Researcher: What is the starting design, and how does it sit on its target?

The target is a MarR family DNA-binding transcriptional regulator from Roseobacteraceae: MTKPAQTPTGTAQDGPVSSPISNSALPDFTGYLIKRSWVTIQRDLRDVLLGFDLSQRSMSVLSVVIGNPDINQSDVAAALSIERSGMVVIVDELEGLDLIRRTRAATDRRAYALRATLKGHQLHERVRAAIIAHEDRIFANISPAERASLHTILLKLVEG

The starting binder is a nanobody: EVQLQASGGGLVQAGGSLRLSCAASRSIRAFLRTGWYRQAPGKQRELVASILNDGTTNYPDSVKGRFAISRDNAENTVYLQMNSLKPEDTAVYYCNTLNWDGDRFWGQGTQVTVSS

Predicted complex (target, then binder):
Amino acid sequence: MTKPAQTPTGTAQDGPVSSPISNSALPDFTGYLIKRSWVTIQRDLRDVLLGFDLSQRSMSVLSVVIGNPDINQSDVAAALSIERSGMVVIVDELEGLDLIRRTRAATDRRAYALRATLKGHQLHERVRAAIIAHEDRIFANISPAERASLHTILLKLVEG
Amino acid sequence: EVQLQASGGGLVQAGGSLRLSCAASRSIRAFLRTGWYRQAPGKQRELVASILNDGTTNYPDSVKGRFAISRDNAENTVYLQMNSLKPEDTAVYYCNTLNWDGDRFWGQGTQVTVSS
């Protein structure tokens, strides 16, 4: 409870120096708090992931491939809502870094099946550890029970 | 693009069982979750079962213990086993899948009618 009720701007990206006071025009809507939380989380996560020289989308693709060996490239794209051209770029990048291998799919020779290399698995484990550390920082003042409840609530919200 | 096709509806006596199937046009094993919804005439559509990517299932109290969701990733199919059916379960049943970006894909409905 450190802010008076006011402020038009002074976003979370500006840091905590002196947040402009929200002067009552922004009541404590849960949706607004979700937005502010997302901004803070995304900023910290982006910095963490930049240390691995891969975008969040490339990391997501690697994670899906690790969890689903030999998955078709198009099914990964569908799972992550990635357009075909963007998916081609990501697969080329990951293969070029020796993090995945592609082969012709057994059921459709025009399609590629994707599988992670040992190097891909090892990178994924380091990324996972970094994300866990990131979440521990973000949620440091939130109990494990509260985090579990929040996760459940957010899933309900996503499911609609 | 994902197309879903729900089937297995029909007429059944109260206390009976039905198994619904939702066949996907592509692999959805990597998607965030798949669910079954139902809508009775004049009522809002409601979730009756969901299964997450990790296998976690969820049911509202109205069907818990009577309905079971499962999936067969090799056949790209998700099932809803409905036991101990009641006339109140009469509805059009829909399946839906959700990817990690929040995009939803709906199947056509299948009618379930439970007679007393």

Modeller: It spans two patches. CDR1 and CDR3 cover the target's helical stretch from Asp75 to Leu80, plus the loop residues Asn68 and Ser81. Near the target's C-terminus, the binder's Arg33, Tyr37, Leu98 and Arg104 meet Val158 and Glu159. Numbering is sequential along each chain, with no antibody scheme. Every structure and outcome here is computed, and none is a laboratory measurement.

Researcher: In the binder's CDR3, Asp103 hydrogen-bonds to the target's Ser81. What comes of changing aspartate 103 to glycine?

Modeller: A large predicted loss, so the starting design remains the working design. The variant has no reliable placement on the target. Glycine removes the bonding side chain and loosens the backbone, and either could unsettle the loop.

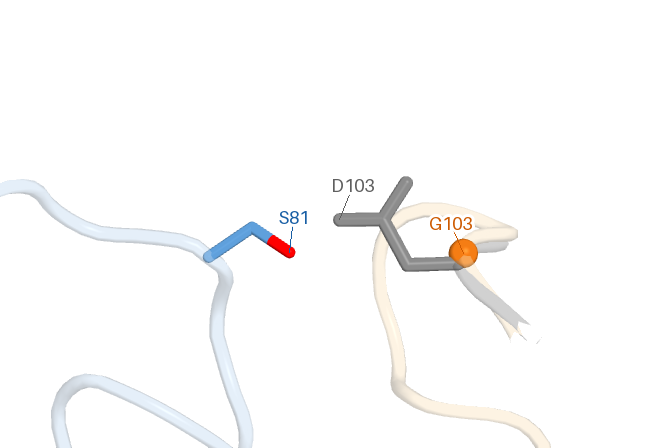
Aspartate 103 to glycine, laid onto the starting pose near Ser81, with the old side chain gray, the new orange and target residues blue. The close-ups each come from a single predicted structure, whose polar contacts are dashed; the text counts only contacts that most of the models share.

Researcher: What about serine 50 to leucine, in CDR2? The serine just grazes the target's Glu159.

Modeller: That is computed to be unfavorable, and the serine stays. Again the pose is uncertain. Leucine may put a greasy group where the glutamate needs a polar neighbor.

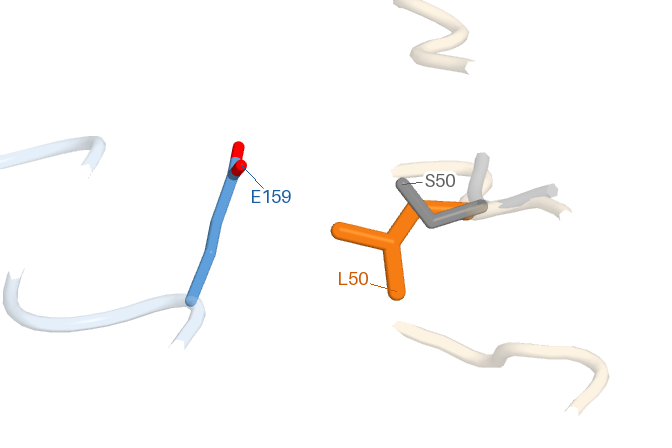
Serine 50 to leucine, beside the target's Glu159.

Researcher: Asn58, also in CDR2, has no consistent target contact. How does asparagine 58 to leucine fare?

Modeller: It is predicted to boost binding and joins the working design. Leucine only brushes Glu159, but the binder's Tyr37 and Ser50 gain hydrogen bonds to that glutamate, and Leu47 rests against it. Leu98 stops packing against Val158, and Arg104 against Glu159. The benefit probably comes indirectly, from reseating the target's C-terminal end.

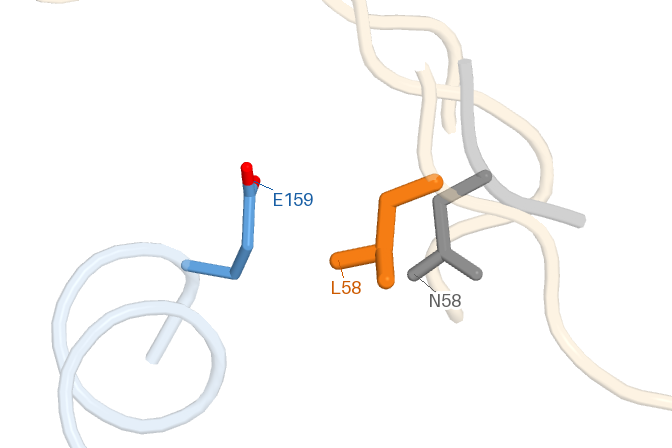
Asparagine 58 to leucine, near the target's Glu159.

Researcher: And asparagine 99 to glycine? This CDR3 asparagine lies against the target's Ala79 and hydrogen-bonds to Ser81 and the Ala78 backbone.

Modeller: The result is a predicted loss, so Asn99 is kept. Glycine retains only a faint contact with Ala79, and the binder's Leu52 comes away from Leu155. The asparagine's amide likely ties the target's helix end and adjoining loop to CDR3.

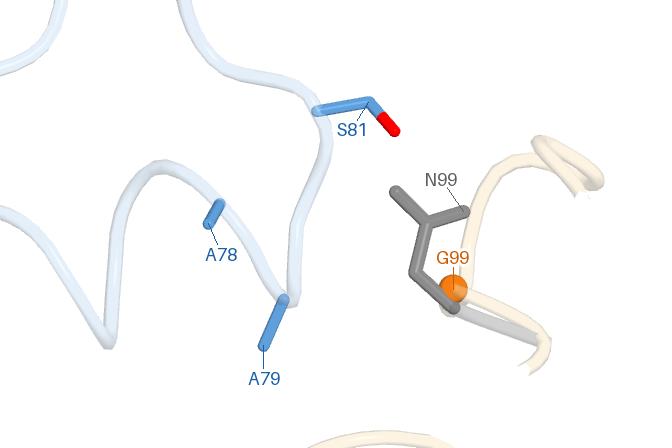
Asparagine 99 to glycine, with the target's Ala78, Ala79 and Ser81.

Researcher: In CDR1, Phe31 rests on the target's Ala78 and Ala79. What does phenylalanine 31 to glycine do?

Modeller: It is predicted to diminish binding sharply and is dropped. Glycine hardly reaches Ala79, and the binder's Arg26 loses its hold on Ala78 and the Ser74 backbone. Alanines leave a shallow nonpolar surface, so the ring probably supplies the bulk to cover it while steadying CDR1.

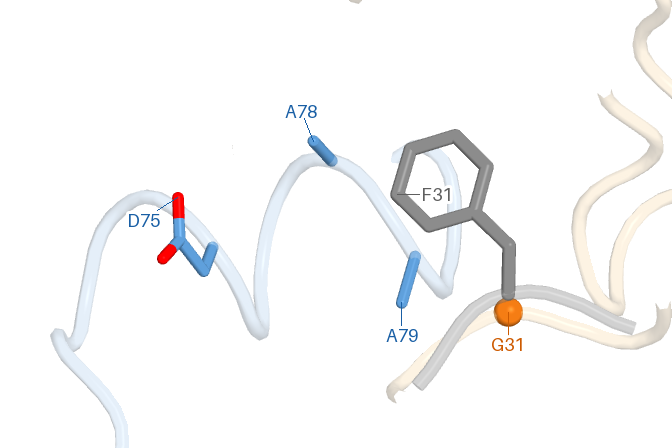
Phenylalanine 31 to glycine, facing the target's Asp75, Ala78 and Ala79.

Researcher: Its neighbor Leu32 lightly touches the target's Val158. What about leucine 32 to phenylalanine?

Modeller: A predicted gain, which carries forward. The ring settles against Val158, and the binder's Arg29 gains a hydrogen bond to the Asn68 backbone. The larger side chain seems to close a gap that leucine leaves.

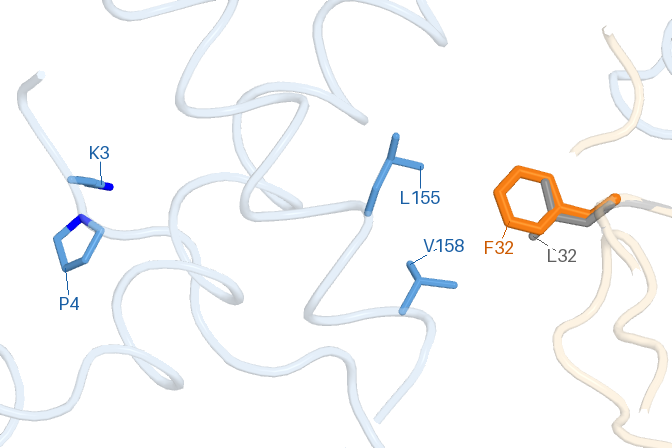
Leucine 32 to phenylalanine, with the target's Lys3, Pro4, Leu155 and Val158.

Researcher: Asp101 in CDR3 leans on the target's Ser81. How does aspartate 101 to alanine compare?

Modeller: It is computed to be favorable, and the working design takes it. Alanine only skims Ala79, Leu80 and Ser81, so new contacts don't explain the result. It may spare the cost of partly burying a charge that lacks a partner.

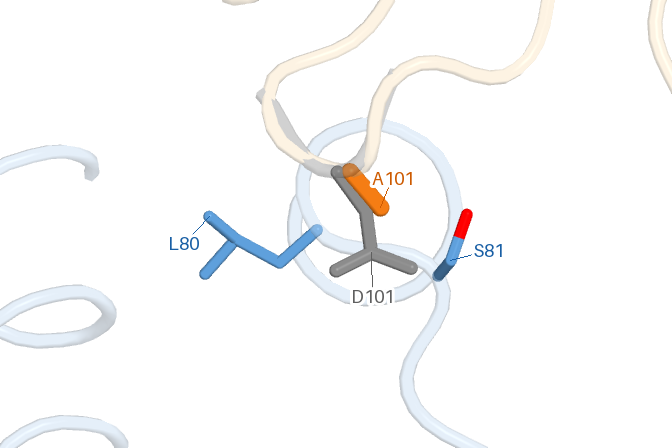
Aspartate 101 to alanine, beside the target's Leu80 and Ser81.

Researcher: Suppose we combine phenylalanine 31 to tryptophan, leucine 58 to phenylalanine and tryptophan 100 to tyrosine. Phe31 covers Ala78 and Ala79, while Leu58 grazes Leu155 and Glu159. Trp100 lies on Ala79 and Leu80, with a backbone-to-backbone hydrogen bond to Ala79.

Modeller: Together they give a predicted loss, and none is kept. Trp31 still covers both alanines, and Phe58 meets Leu155, though the binder's Leu52 loses that contact. Tyr100 keeps the backbone bond and Leu80 but no longer packs against Ala79. Its smaller ring may matter, but the changes can't be judged separately.

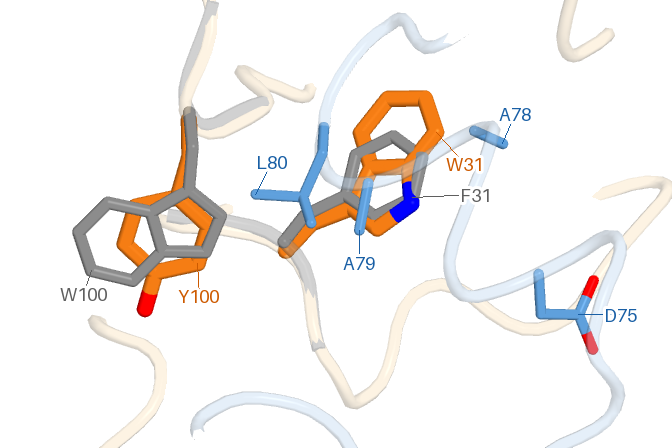
Phenylalanine 31 to tryptophan and tryptophan 100 to tyrosine, with the target's Asp75, Ala78, Ala79 and Leu80.

Researcher: Arg104 in CDR3 hydrogen-bonds to the target's Val158 backbone. What happens with arginine 104 to isoleucine?

Modeller: Predicted binding is about the same, so arginine stays. Isoleucine makes no lasting target contact, while the binder's Arg29 picks up a hydrogen bond to Asn68. The bond from Arg104 appears dispensable, or its loss is offset.

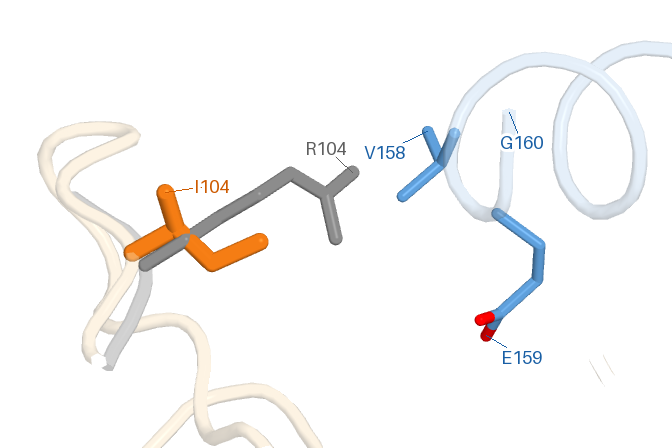
Arginine 104 to isoleucine, near the target's Val158, Glu159 and Gly160.

Researcher: Returning to Asp103 and its bond with the target's Ser81, what about aspartate 103 to threonine?

Modeller: That is computed to be neutral, and the working design is unchanged. Threonine's hydroxyl can also hydrogen-bond, and the link to Ser81 survives. Set beside glycine, this suggests the position needs a bonding partner more than a negative charge.

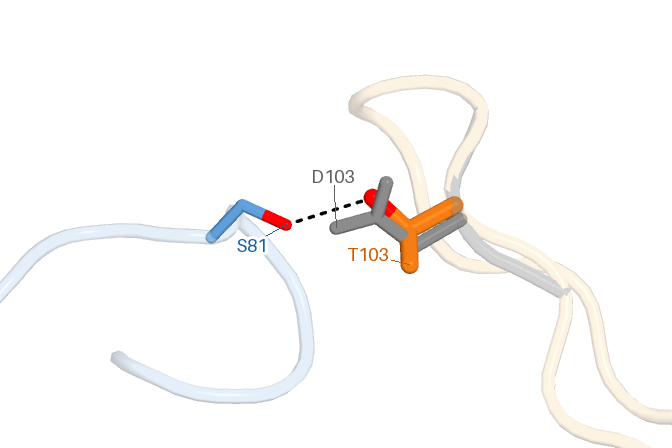
Aspartate 103 to threonine, beside the target's Ser81.

Researcher: Now take alanine 30 to serine, serine 50 to lysine and leucine 58 to tryptophan together. Ala30 skims the target's Val64, Asn68, Ile71 and Ala79, Ser50 hydrogen-bonds to Glu159, and Leu58 grazes Leu155 and Glu159.

Modeller: The set is computed to be strongly unfavorable and is discarded. Ser30 adds only a light touch on Asp75, and Trp58 finds no stable contact. Lys50 forms a salt bridge with Glu159, but the binder's Arg33 loses its own bridge and packing there. Phe32 shifts from Val158 to Glu159, which Arg104 also leans on. Crowding around the glutamate is plausible, though no single change can be blamed.

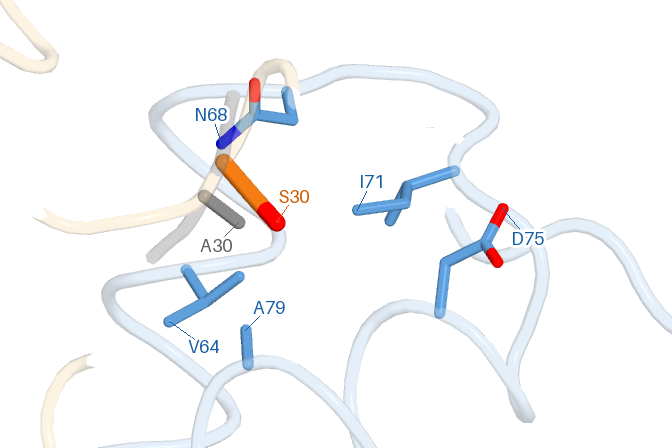
Alanine 30 to serine, among the target's Val64, Asn68, Ile71, Asp75 and Ala79.

Researcher: With Leu58 still just brushing Leu155 and Glu159, what does leucine 58 to methionine do?

Modeller: It brings no real predicted change, so leucine remains. Methionine lies more fully against the target's Leu155. Either flexible, medium-sized nonpolar side chain seems to serve, and the added contact buys little.

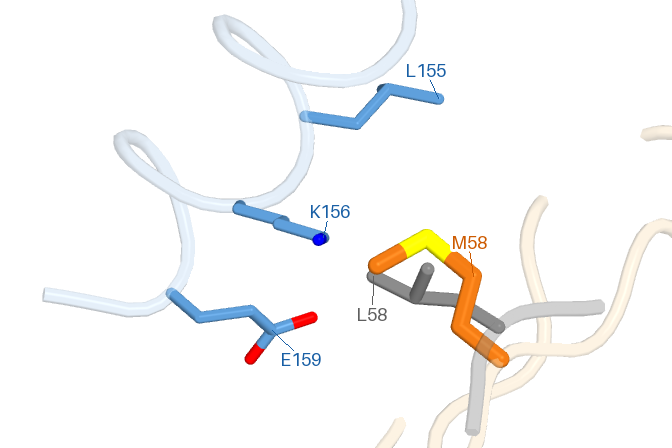
Leucine 58 to methionine, with the target's Leu155, Lys156 and Glu159.

Researcher: And serine 50 to asparagine, where the serine hydrogen-bonds to the target's Glu159?

Modeller: The prediction is roughly level, and serine is retained. Asparagine keeps the bond, and the binder's Arg104 gains a salt bridge to Glu159. However, Phe32 leaves Val158, Arg33 stops packing against Glu159, and Tyr37 loses its bond to that residue's backbone. These shifts may cancel. Unlike leucine, a compact polar residue appears to fit.

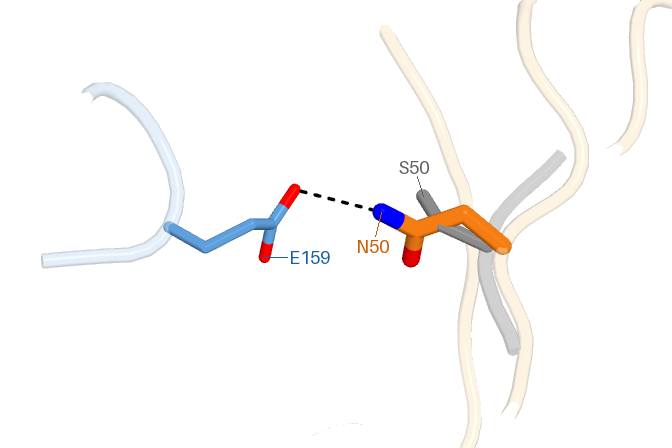
Serine 50 to asparagine, beside the target's Glu159.

Researcher: Consider phenylalanine 32 to leucine, asparagine 99 to threonine and aspartate 103 to lysine. Phe32 sits on Val158, Asn99 holds Ala78, Ala79 and Ser81, and Asp103 bonds to Ser81.

Modeller: That variant is predicted to diminish binding and is set aside. Leu32 scarcely reaches Val158, Thr99 keeps only the Ser81 bond, and Lys103 merely grazes Ser81. The leucine undoes an earlier predicted gain, so it probably contributes, but each change thins the interface and their shares are unknown.

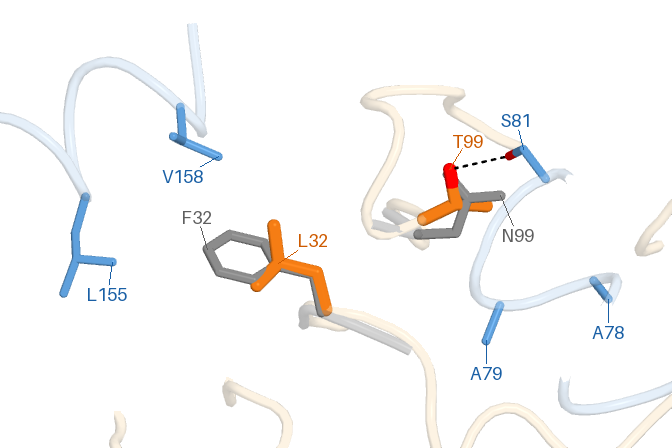
Asparagine 99 to threonine and phenylalanine 32 to leucine, with the target's Ala78, Ala79, Ser81, Leu155 and Val158.

Researcher: What about arginine 26 to leucine, arginine 29 to alanine and arginine 33 to serine, all in CDR1? Arg26 forms a salt bridge with Asp75, bonds to the Ser74 backbone and rests on Ala78. Arg29 brushes Asn68, and Arg33 lies against Glu159 in a salt bridge.

Modeller: The combination is a predicted gain and becomes the working design. Leu26 lightly touches Asp75 and Ala78, Ala29 still brushes Asn68, and Ser33 hydrogen-bonds to Glu159. The binder's Ser27 backbone now bonds to Asp75, and Leu58 packs against Glu159. Leu47 loses its packing there and Tyr37 one of its bonds. Shorter side chains may let the loop seat better, but no individual change can take the credit.

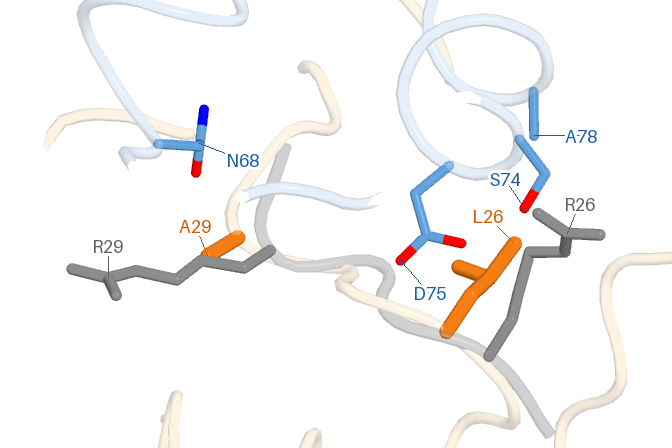
Arginine 26 to leucine and arginine 29 to alanine, with the target's Asn68, Ser74, Asp75 and Ala78.

Researcher: Which design comes out best overall?

Modeller: That one, which carries Leu26, Ala29, Phe32, Ser33, Leu58 and Ala101. It is a large predicted gain over the start, with a confidently modelled interface.

Its sequence is: EVQLQASGGGLVQAGGSLRLSCAASLSIAAFFSTGWYRQAPGKQRELVASILNDGTTLYPDSVKGRFAISRDNAENTVYLQMNSLKPEDTAVYYCNTLNWAGDRFWGQGTQVTVSS

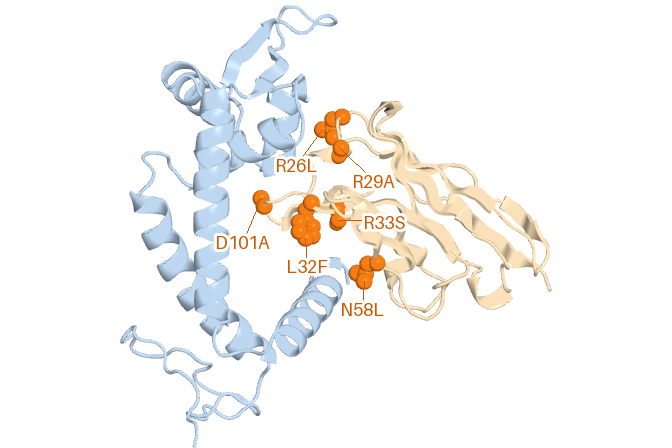
The final complex, with the target pale blue, the binder pale orange and side chains that differ from the start as orange spheres.

Researcher: So what does this target want from a binder?

Modeller: Over the target's Ala78 to Leu80, the predictions favor aromatic cover from the binder's Phe31 and Trp100, though the tryptophan is never changed alone. Around Ser81 they favor hydrogen bonds from Asn99 and from aspartate or threonine at 103, with a small, uncharged residue at 101.

At the C-terminal patch, they favor Phe32 against Val158, Leu52 against Leu155, and leucine or methionine at 58. Glu159 is best met by compact polar groups, such as serine or asparagine at 50 and, less certainly, Ser33, while Tyr37 holds its backbone.

They argue against glycine at 31, 99 or 103, leucine at 50, and probably added bulk at 50 and 58 together. Salt bridges alone are a poor guide, since the best predicted design gives up those to both Asp75 and Glu159.